Target, a nucleotidyltransferase domain-containing protein from Oscillospiraceae: MANMNQARLEELTGIISRTVTAEQVYLFGSYAYGTPNEDSDLDLYVVIPDGSIPPAEAVKRIRRALCPVQDMPMDVVACRASTFRQRQQGPSLERTIARKGVLLYGQPEPEQRMA

Starting nanobody, numbered sequentially rather than by an antibody scheme: QVKLEESGGGLVQAGGSLRLSCAASERTVGRHPMAWFRQAPGAEREFVAVINLFFDETYYADSVKGRFTISRDNAKVTVYLQMNNLKREDTAVYFCAVRAQVFISKNPEDFVYWGQGTQVTVSS

Predicted starting complex, target first:
């Protein structure tokens, strides 16, 4: 497996952002905060607006769009923005992503801006 | 929220050196692009240097290439700017900034967290 680089991640992020309306896209898992190996998935988390298409449909469209350029195992997860924020209030994948994930697209969570 | 604090500025003679430091309040910023920008009186803020250890990338403005070195400590909490062979045109307030997205940028509008700045003055 080749090392992940900026050009590759930018390409994948561009495909995702052109395919669905996303508020944020994160890289998570071993490539973001672990020690990836040859069997590791590229783990991508897409936060979509509350009023947009269903998350399952977003994942389907994204996987279809990524298929022609996919050269490694990939895991794509999608979630609505309100659910993403709510799950951060306790132990969850979303909390780990908000704390340790790598933001590929969009702006960071605003939740502590004006405390 | 990330807080950035610059230090190391001061008055120096042309040809001299200074080392700027930028301390971040959160260790996780080490995976994000951290950059130095500078602003001289009456000018727009300009890019100086950027580092992102996630992609192992550094870039410099042409005006400082070969004289300035950006680096980061092992804890990824502090970014340094080693400035050698300083010239009068390097006089400016130097700002540390962090981009929320992982991809490197030279555009100050892409950076969301900023320090208050540290003054560097190069005398003839």
């Amino acid at each position: 497996m080749a090392n992940m680089n900026q050009a590759r991640l930018e390409e994948l992020t561009g495909i995702i952002s052109r395919t669905v309306t996303a508020e944020q896209v994160y890289l998570f898992g071993s490539y973001a905060y672990g020690t990836p190996n040859e069997d590791s998935d590229l783990d991508l988390y897409v936060v979509i607006p509350d009023g947009s298409i269903p998350p399952a449909e977003a994942v389907k469209r994204i996987r279809r769009a990524l298929c022609p350029v996919q050269d490694m195992p990939m895991d794509v997860v999608a979630c609505r923005a309100s659910t993403f924020r709510q799950r951060q209030q306790g132990p969850s994948l979303e909390r780990t992503i908000a704390r340790k994930g790598v933001l590929l697209y969009g702006q960071p969570e605003p939740e502590q801006r004006m405390a | 929220q990330v807080k950035l604090e610059e230090s190391g500025g001061g008055l120096v003679q042309a040809g001299g050196s200074l080392r700027l430091s930028c301390a971040a309040s959160e260790r996780t910023v080490g995976r994000h692009p951290m950059a130095w920008f500078r602003q001289a009186p009456g000018a727009e803020r300009e890019f100086v240097a950027v580092i992102n250890l996630f992609f192992d990338e550094t870039y410099y403005a042409d005006s400082v290439k070969g004289r300035f070195t950006i680096s980061r400590d092992n804890a990824k909490v502090t970014v340094y700017l080693q400035m050698n062979n300083l010239k009068r045109e390097d006089t400016a307030v130097y700002f540390c900034a962090v981009r929320a997205q992982v991809f490197i940028s030279k555009n100050p509008e892409d950076f969301v967290y900023w320090g208050q700045g540290t003054q560097v003055t190069v005398s003839s």

The site centres on a target helix carrying Q6, L9, E10 and T13, and a strand running from V102 to Y105. The binder's CDR3 spans both, pairing the backbone of its own V102 with target L103. CDR2 also meets the helix, while CDR1 reaches target A32 and K100. All structures and binding effects described here are inferred by computation, not observed.

## Variant 1: R31P and F103Y

Binder R31, in CDR1, hydrogen-bonds to the backbone of target A32 and K100. Binder F103, in CDR3, lies against target Q6, L9, E10, T13 and L104. With proline and tyrosine in their places, predicted affinity falls sharply from that of the starting design.

The binder repositions, and P31 only grazes target V102. Y103 hydrogen-bonds to target T13 and the L104 backbone, but these bonds may not repay the cost of burying a hydroxyl and losing the arginine's bonds.

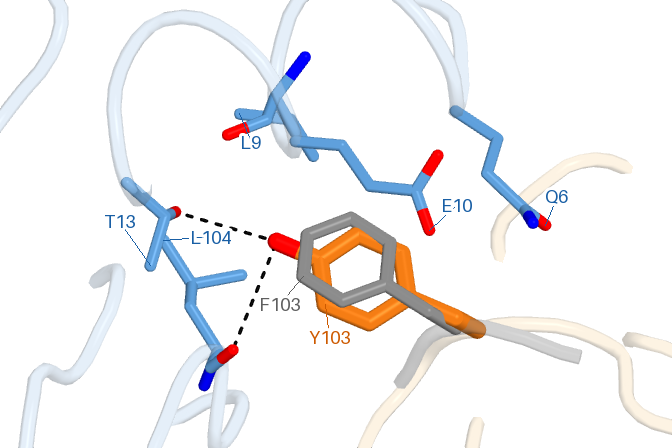
F103Y beside target Q6, L9, E10, T13 and L104, with the old side chain gray, the new one orange and target residues blue. In every panel, a dashed line is a polar contact in that particular model; only those that persist from model to model count as bonds in the text.

## Variant 2: R31L and E57W

Leucine replaces the hydrogen-bonding binder R31, and tryptophan replaces E57, a CDR2 residue resting against target Q6. The pair is predicted to weaken binding greatly.

L31 finds no lasting partner, and W57 hardly reaches Q6. Both changes trade a charged, contacting side chain for a hydrophobic one that buries little against the target, so either could be responsible.

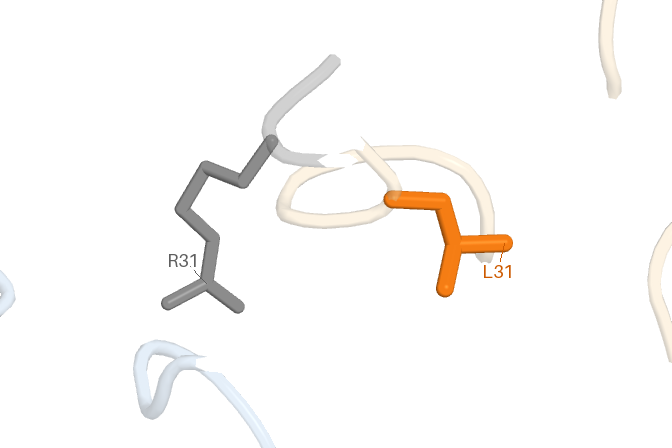
R31L, with the old binder overlaid on the new pose and no target residue near enough to draw.

## Variant 3: Q101A and F103W

Binder Q101, in CDR3, touches target L103 and Y105 and hydrogen-bonds to the G106 backbone. It shrinks to alanine, while F103, between the target's helix and strand, grows to tryptophan. This is expected to reduce affinity severely.

The binder's placement becomes too uncertain to assign contacts. Alanine may give up too much of the strand, or the indole may be too large for its space.

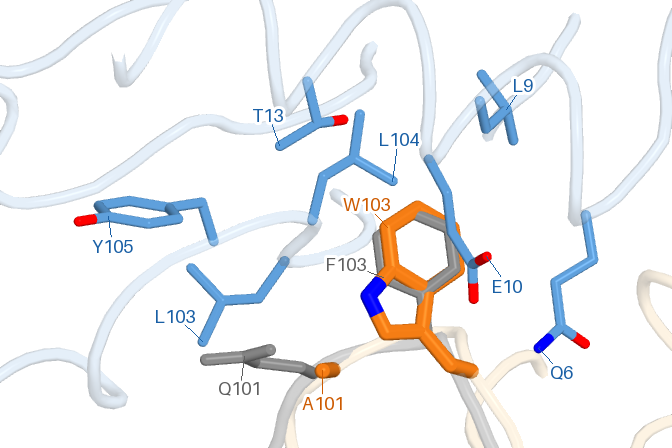
F103W and Q101A with target Q6, L9, E10, T13 and L103 to Y105.

## Variant 4: A100V and F103H

Binder A100, which sits against target loop residue P108, becomes valine, and the F103 ring between helix and strand becomes histidine. Predicted affinity falls steeply.

Again no reliable binding arrangement emerges. A polar imidazole plausibly makes a poor neighbour for target L9 and L104, although crowding by valine is also possible.

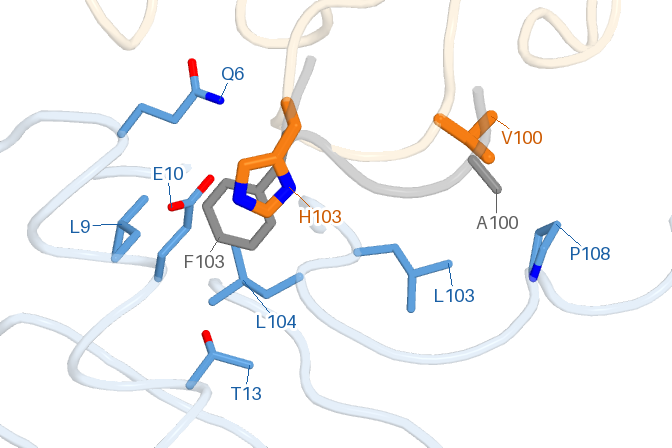
F103H and A100V near target Q6, L9, T13, L104 and P108.

## Variant 5: R31P and F55V

Proline again replaces binder R31, donor to the target backbone. Valine replaces F55, the CDR2 ring covering target N5, Q6 and L9. The combination is predicted to weaken binding by a large margin.

The complex cannot be modelled with confidence. Valine probably covers too little of the helix, but R31P also appears in variant 1 and may contribute. The starting design remains the current lead.

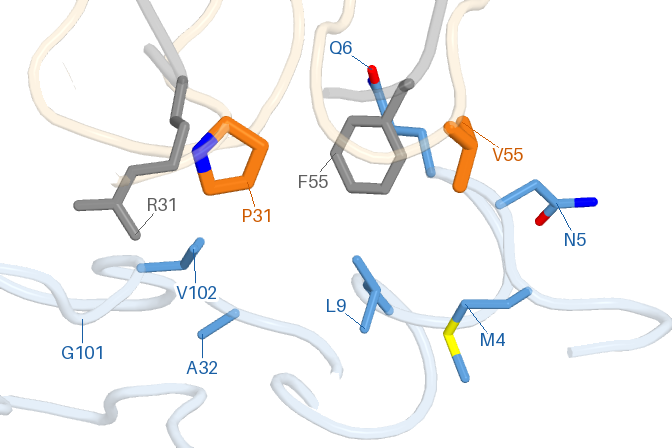
F55V and R31P with target M4, N5, Q6, L9, A32 and V102.

## Variant 6: Q101I and V112I

Two CDR3 residues become isoleucine: binder Q101, which meets target L103, Y105 and the G106 backbone, and binder V112, which just brushes target Q107. Predicted affinity rises, and the variant becomes the current lead.

I101 gives up the hydrogen bond and settles against target L104 and Y105, while I112 reaches target P108. Nonpolar contact seems to suit this hydrophobic stretch, though the gain cannot be divided between the substitutions.

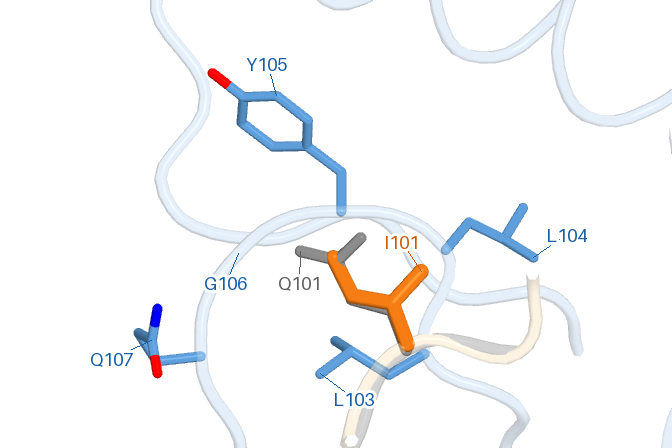
Q101I alongside target L103, L104, Y105, G106 and Q107.

## Variant 7: P33I and F111Y

Neither binder P33 in CDR1 nor binder F111 in CDR3 has a consistent target contact. Changing them to isoleucine and tyrosine is expected to enhance affinity, and both are carried forward.

The new residues also lack firm contacts, but the binder sits differently. Its H32 now meets target V102, and its N52 hydrogen-bonds to target Q6. The benefit is probably indirect, perhaps through altered loop shape.

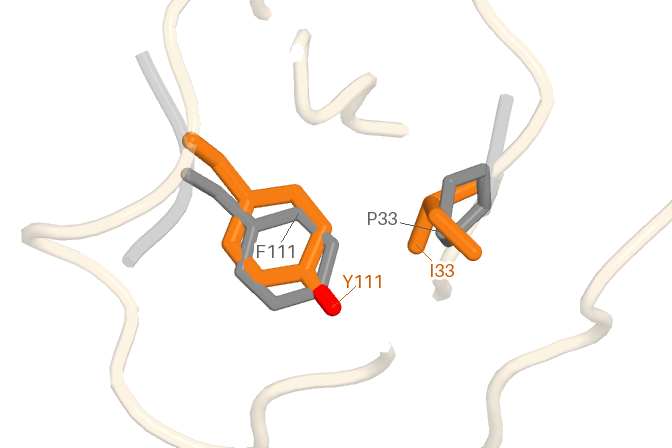
P33I and F111Y, with no target residue within drawing range.

## Variant 8: F54L and I104T

In the current lead, binder F54 in CDR2 touches target L27, A32 and V102, and binder I104 in CDR3 leans on target Q6. Leucine and threonine at these positions are predicted to strengthen binding, making this the current lead.

L54 retains only target V102. T104 fits against Q6 and hydrogen-bonds to it through both backbone and side chain, while binder E57 gains contact with Q6 and a bond to its backbone. A better polar match around this glutamine is a plausible explanation, although L54 may help too.

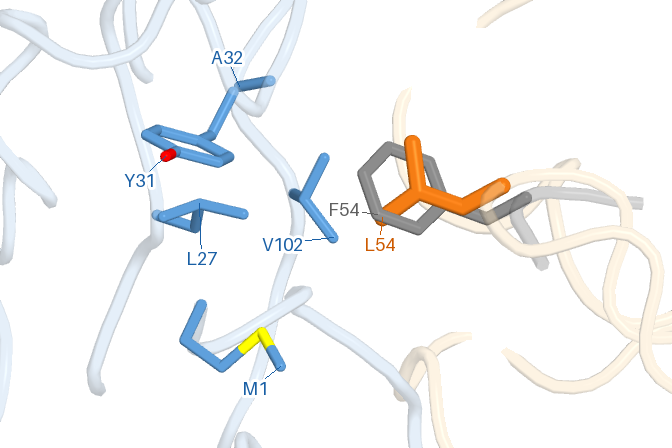
F54L with target M1, L27, Y31, A32 and V102.

## Variant 9: V29K and G30N

In CDR1, binder V29 skims target R99 and K100, and G30 has no regular partner. With lysine and asparagine here, predicted affinity is essentially unchanged, and neither is kept.

K29 only brushes target R99, and N30 does the same to target P108. These positions seem too peripheral to matter much.

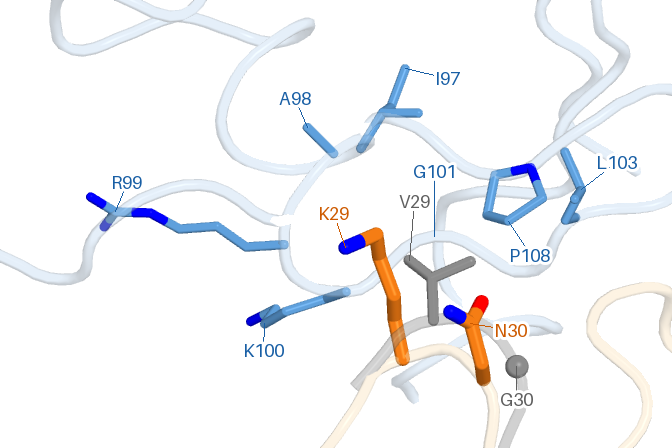
V29K and G30N near target R99, K100, L103 and P108.

## Variant 10: N52Y and T104Y

Binder N52 and T104 both hydrogen-bond to target Q6. Replacing both with tyrosine is expected to reduce affinity drastically.

Y52 touches Q6 without bonding to it, and Y104 loses its hold on the target. A new backbone bond from binder V102 to Q6 does not appear to compensate. The rings are probably too bulky to reproduce the close polar contacts.

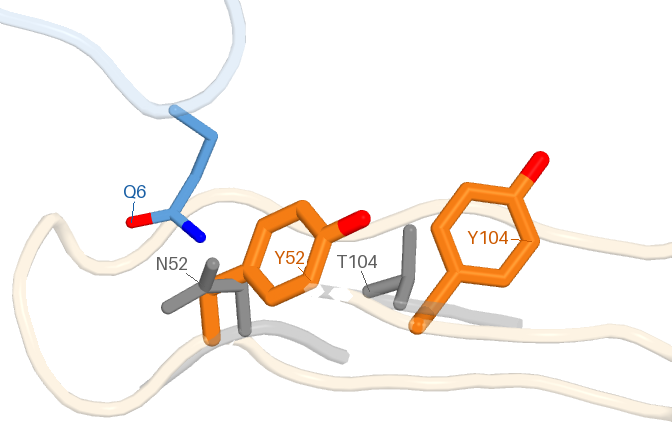
N52Y and T104Y around target Q6.

## Variant 11: R31L and K106E

Binder R31 no longer holds the target in the current lead, and K106 in CDR3 is also unengaged. Substituting leucine and glutamate leaves predicted affinity about level, so the current lead stands.

Neither new residue engages the target. R31L is also part of variant 2, so either its cost depends on the arginine having bonds to lose, or E57W accounts for that earlier drop.

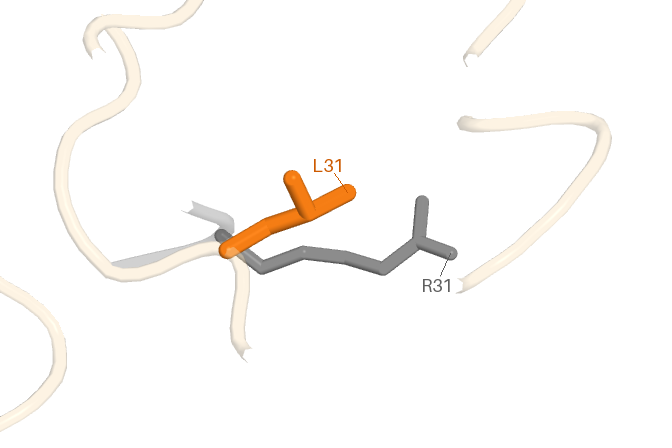
R31L, with no target residue close enough to show.

## Variant 12: I33V and F103L

Binder I33, now in faint contact with target Q6, shortens to valine. Binder F103, still spanning the helix and target L104, becomes leucine. Predicted affinity falls a long way.

L103 of the binder keeps target Q6 and E10 but loses L9, T13 and L104. V33 has no persistent contact, and binder E57 stops resting against Q6. Leucine probably underfills the space, although V33 may also disturb the loops.

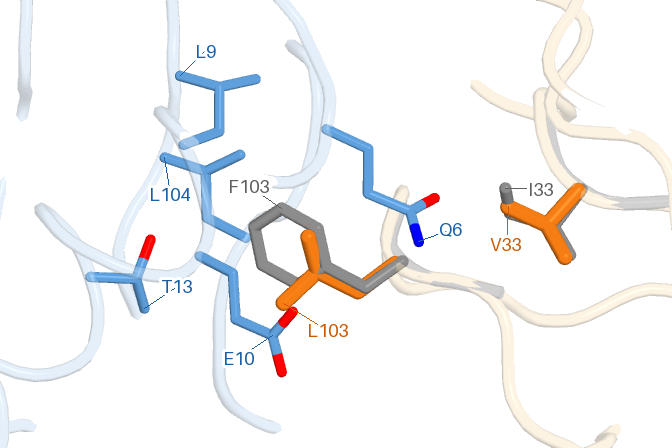
F103L and I33V with target Q6, L9, E10, T13 and L104.

## Variant 13: L54Y and V102I

Binder L54 and binder V102 both touch target V102, and the latter also pairs with the target L103 backbone. Enlarging them to tyrosine and isoleucine is predicted to weaken binding substantially.

Y54 reaches target M1 and Y31, bonding to the Y31 backbone. I102 keeps its pairing and adds target L104. However, binder E57 loses both its bond and its close fit to Q6, suggesting that the added bulk displaces CDR2 from the helix.

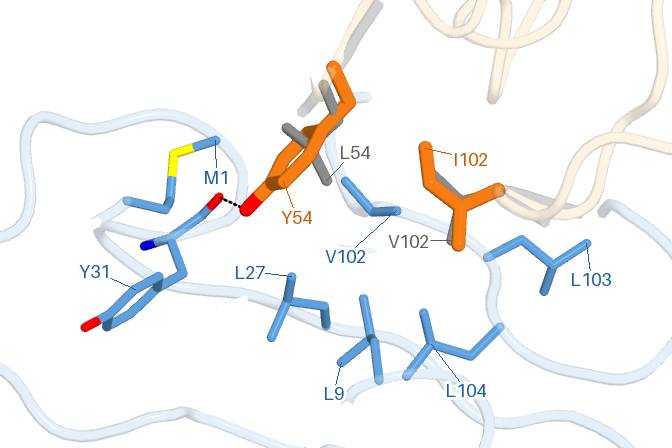
V102I and L54Y with target M1, Y31, V102, L103 and L104.

## Variant 14: F55L and I112T

Binder F55 now covers target M4, N5, Q6 and L9, while binder I112 lightly touches target P108. With leucine and threonine in their places, predicted affinity falls markedly.

L55 reaches the same residues, T112 makes no stable contact, and binder E57 no longer lies against Q6. The contacts explain so large a loss only partly, though leucine may fit less closely than a flat ring.

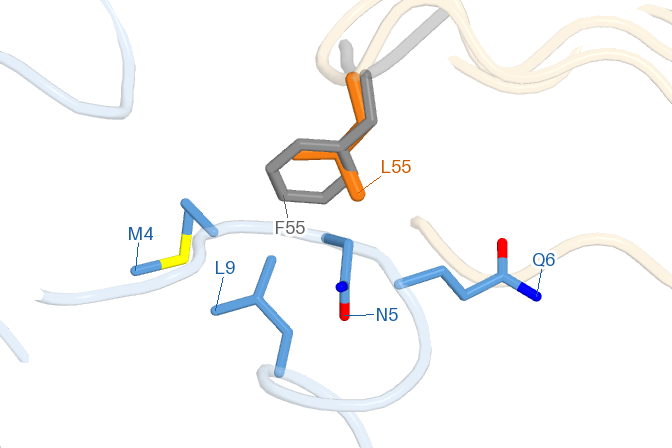
F55L against target M4, N5, Q6 and L9.

## Variant 15: H32E and T104S

Binder H32, next to target V102, becomes glutamate. Binder T104, nestled against and bonded to target Q6, becomes serine. Together they are expected to reduce affinity considerably.

E32 still touches target V102, but puts a charge beside a nonpolar side chain. S104 keeps the hydrogen bonds and loses the snug contact, presumably for lack of threonine's methyl group. Either could explain the result.

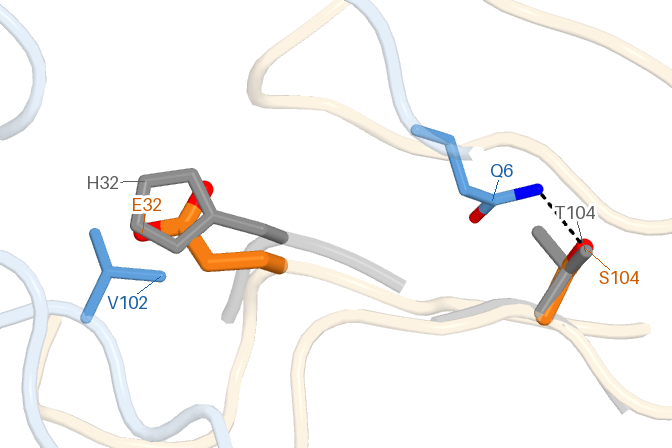
T104S and H32E with target Q6 and V102.

## Variant 16: I33Q and I112Y

Binder I33 and I112 make only glancing contact, with target Q6 and P108 respectively. Changing them to glutamine and tyrosine is predicted to weaken binding, though less severely than the preceding variant.

Y112 lies against P108, but Q33 stays clear of the target and binder E57 loses its close fit to Q6. As in variant 12, position 33 may be influencing the neighbouring loops.

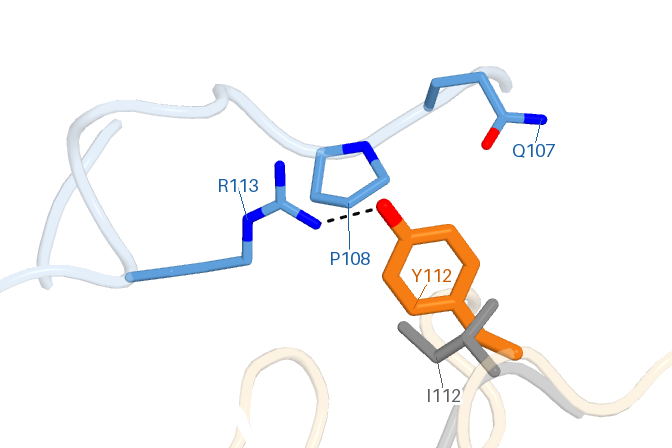
I112Y near target Q107, P108 and R113.

## The resulting design

Variant 8 is the best design overall, carrying P33I, F54L, Q101I, I104T, F111Y and V112I. Its predicted affinity is far above that of the starting nanobody, and its interface is modelled with confidence.

Final sequence: QVKLEESGGGLVQAGGSLRLSCAASERTVGRHIMAWFRQAPGAEREFVAVINLLFDETYYADSVKGRFTISRDNAKVTVYLQMNNLKREDTAVYFCAVRAIVFTSKNPEDYIYWGQGTQVTVSS

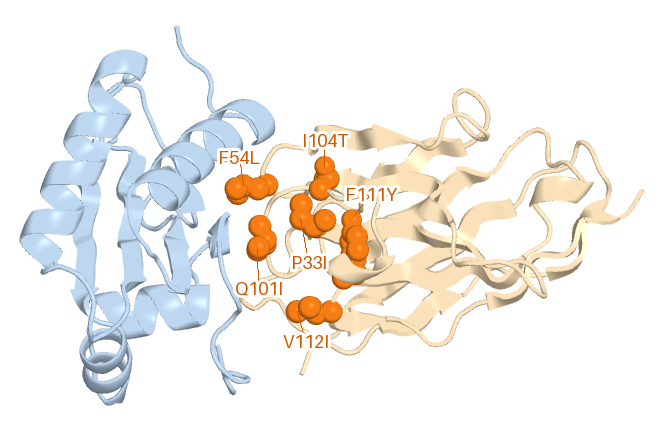
The whole final complex, with the target pale blue, the binder pale orange and side chains that differ from the start as orange spheres.

## What the target wants

Substitutions are tested only in pairs, so single-position preferences are inferences. On the target helix, the predictions favor phenylalanine at binder 55 and 103; every variant replacing either fares much worse. Around target Q6 they favor compact polar partners: binder N52, E57 and T104, the last offering both a hydroxyl and a methyl group.

Along the target strand, they favor modest hydrophobic side chains at binder L54, I101 and V102, with backbone pairing to target L103. Binder H32 also rests on target V102, and the small A100 meets target P108. Binder I33 and Y111 may help indirectly, while positions 29, 30, 31 and 106 appear tolerant in the final arrangement.

The predictions disfavor bulky rings in place of Q6's polar partners, charge beside target V102, and new peripheral contacts gained at the expense of the hold on Q6.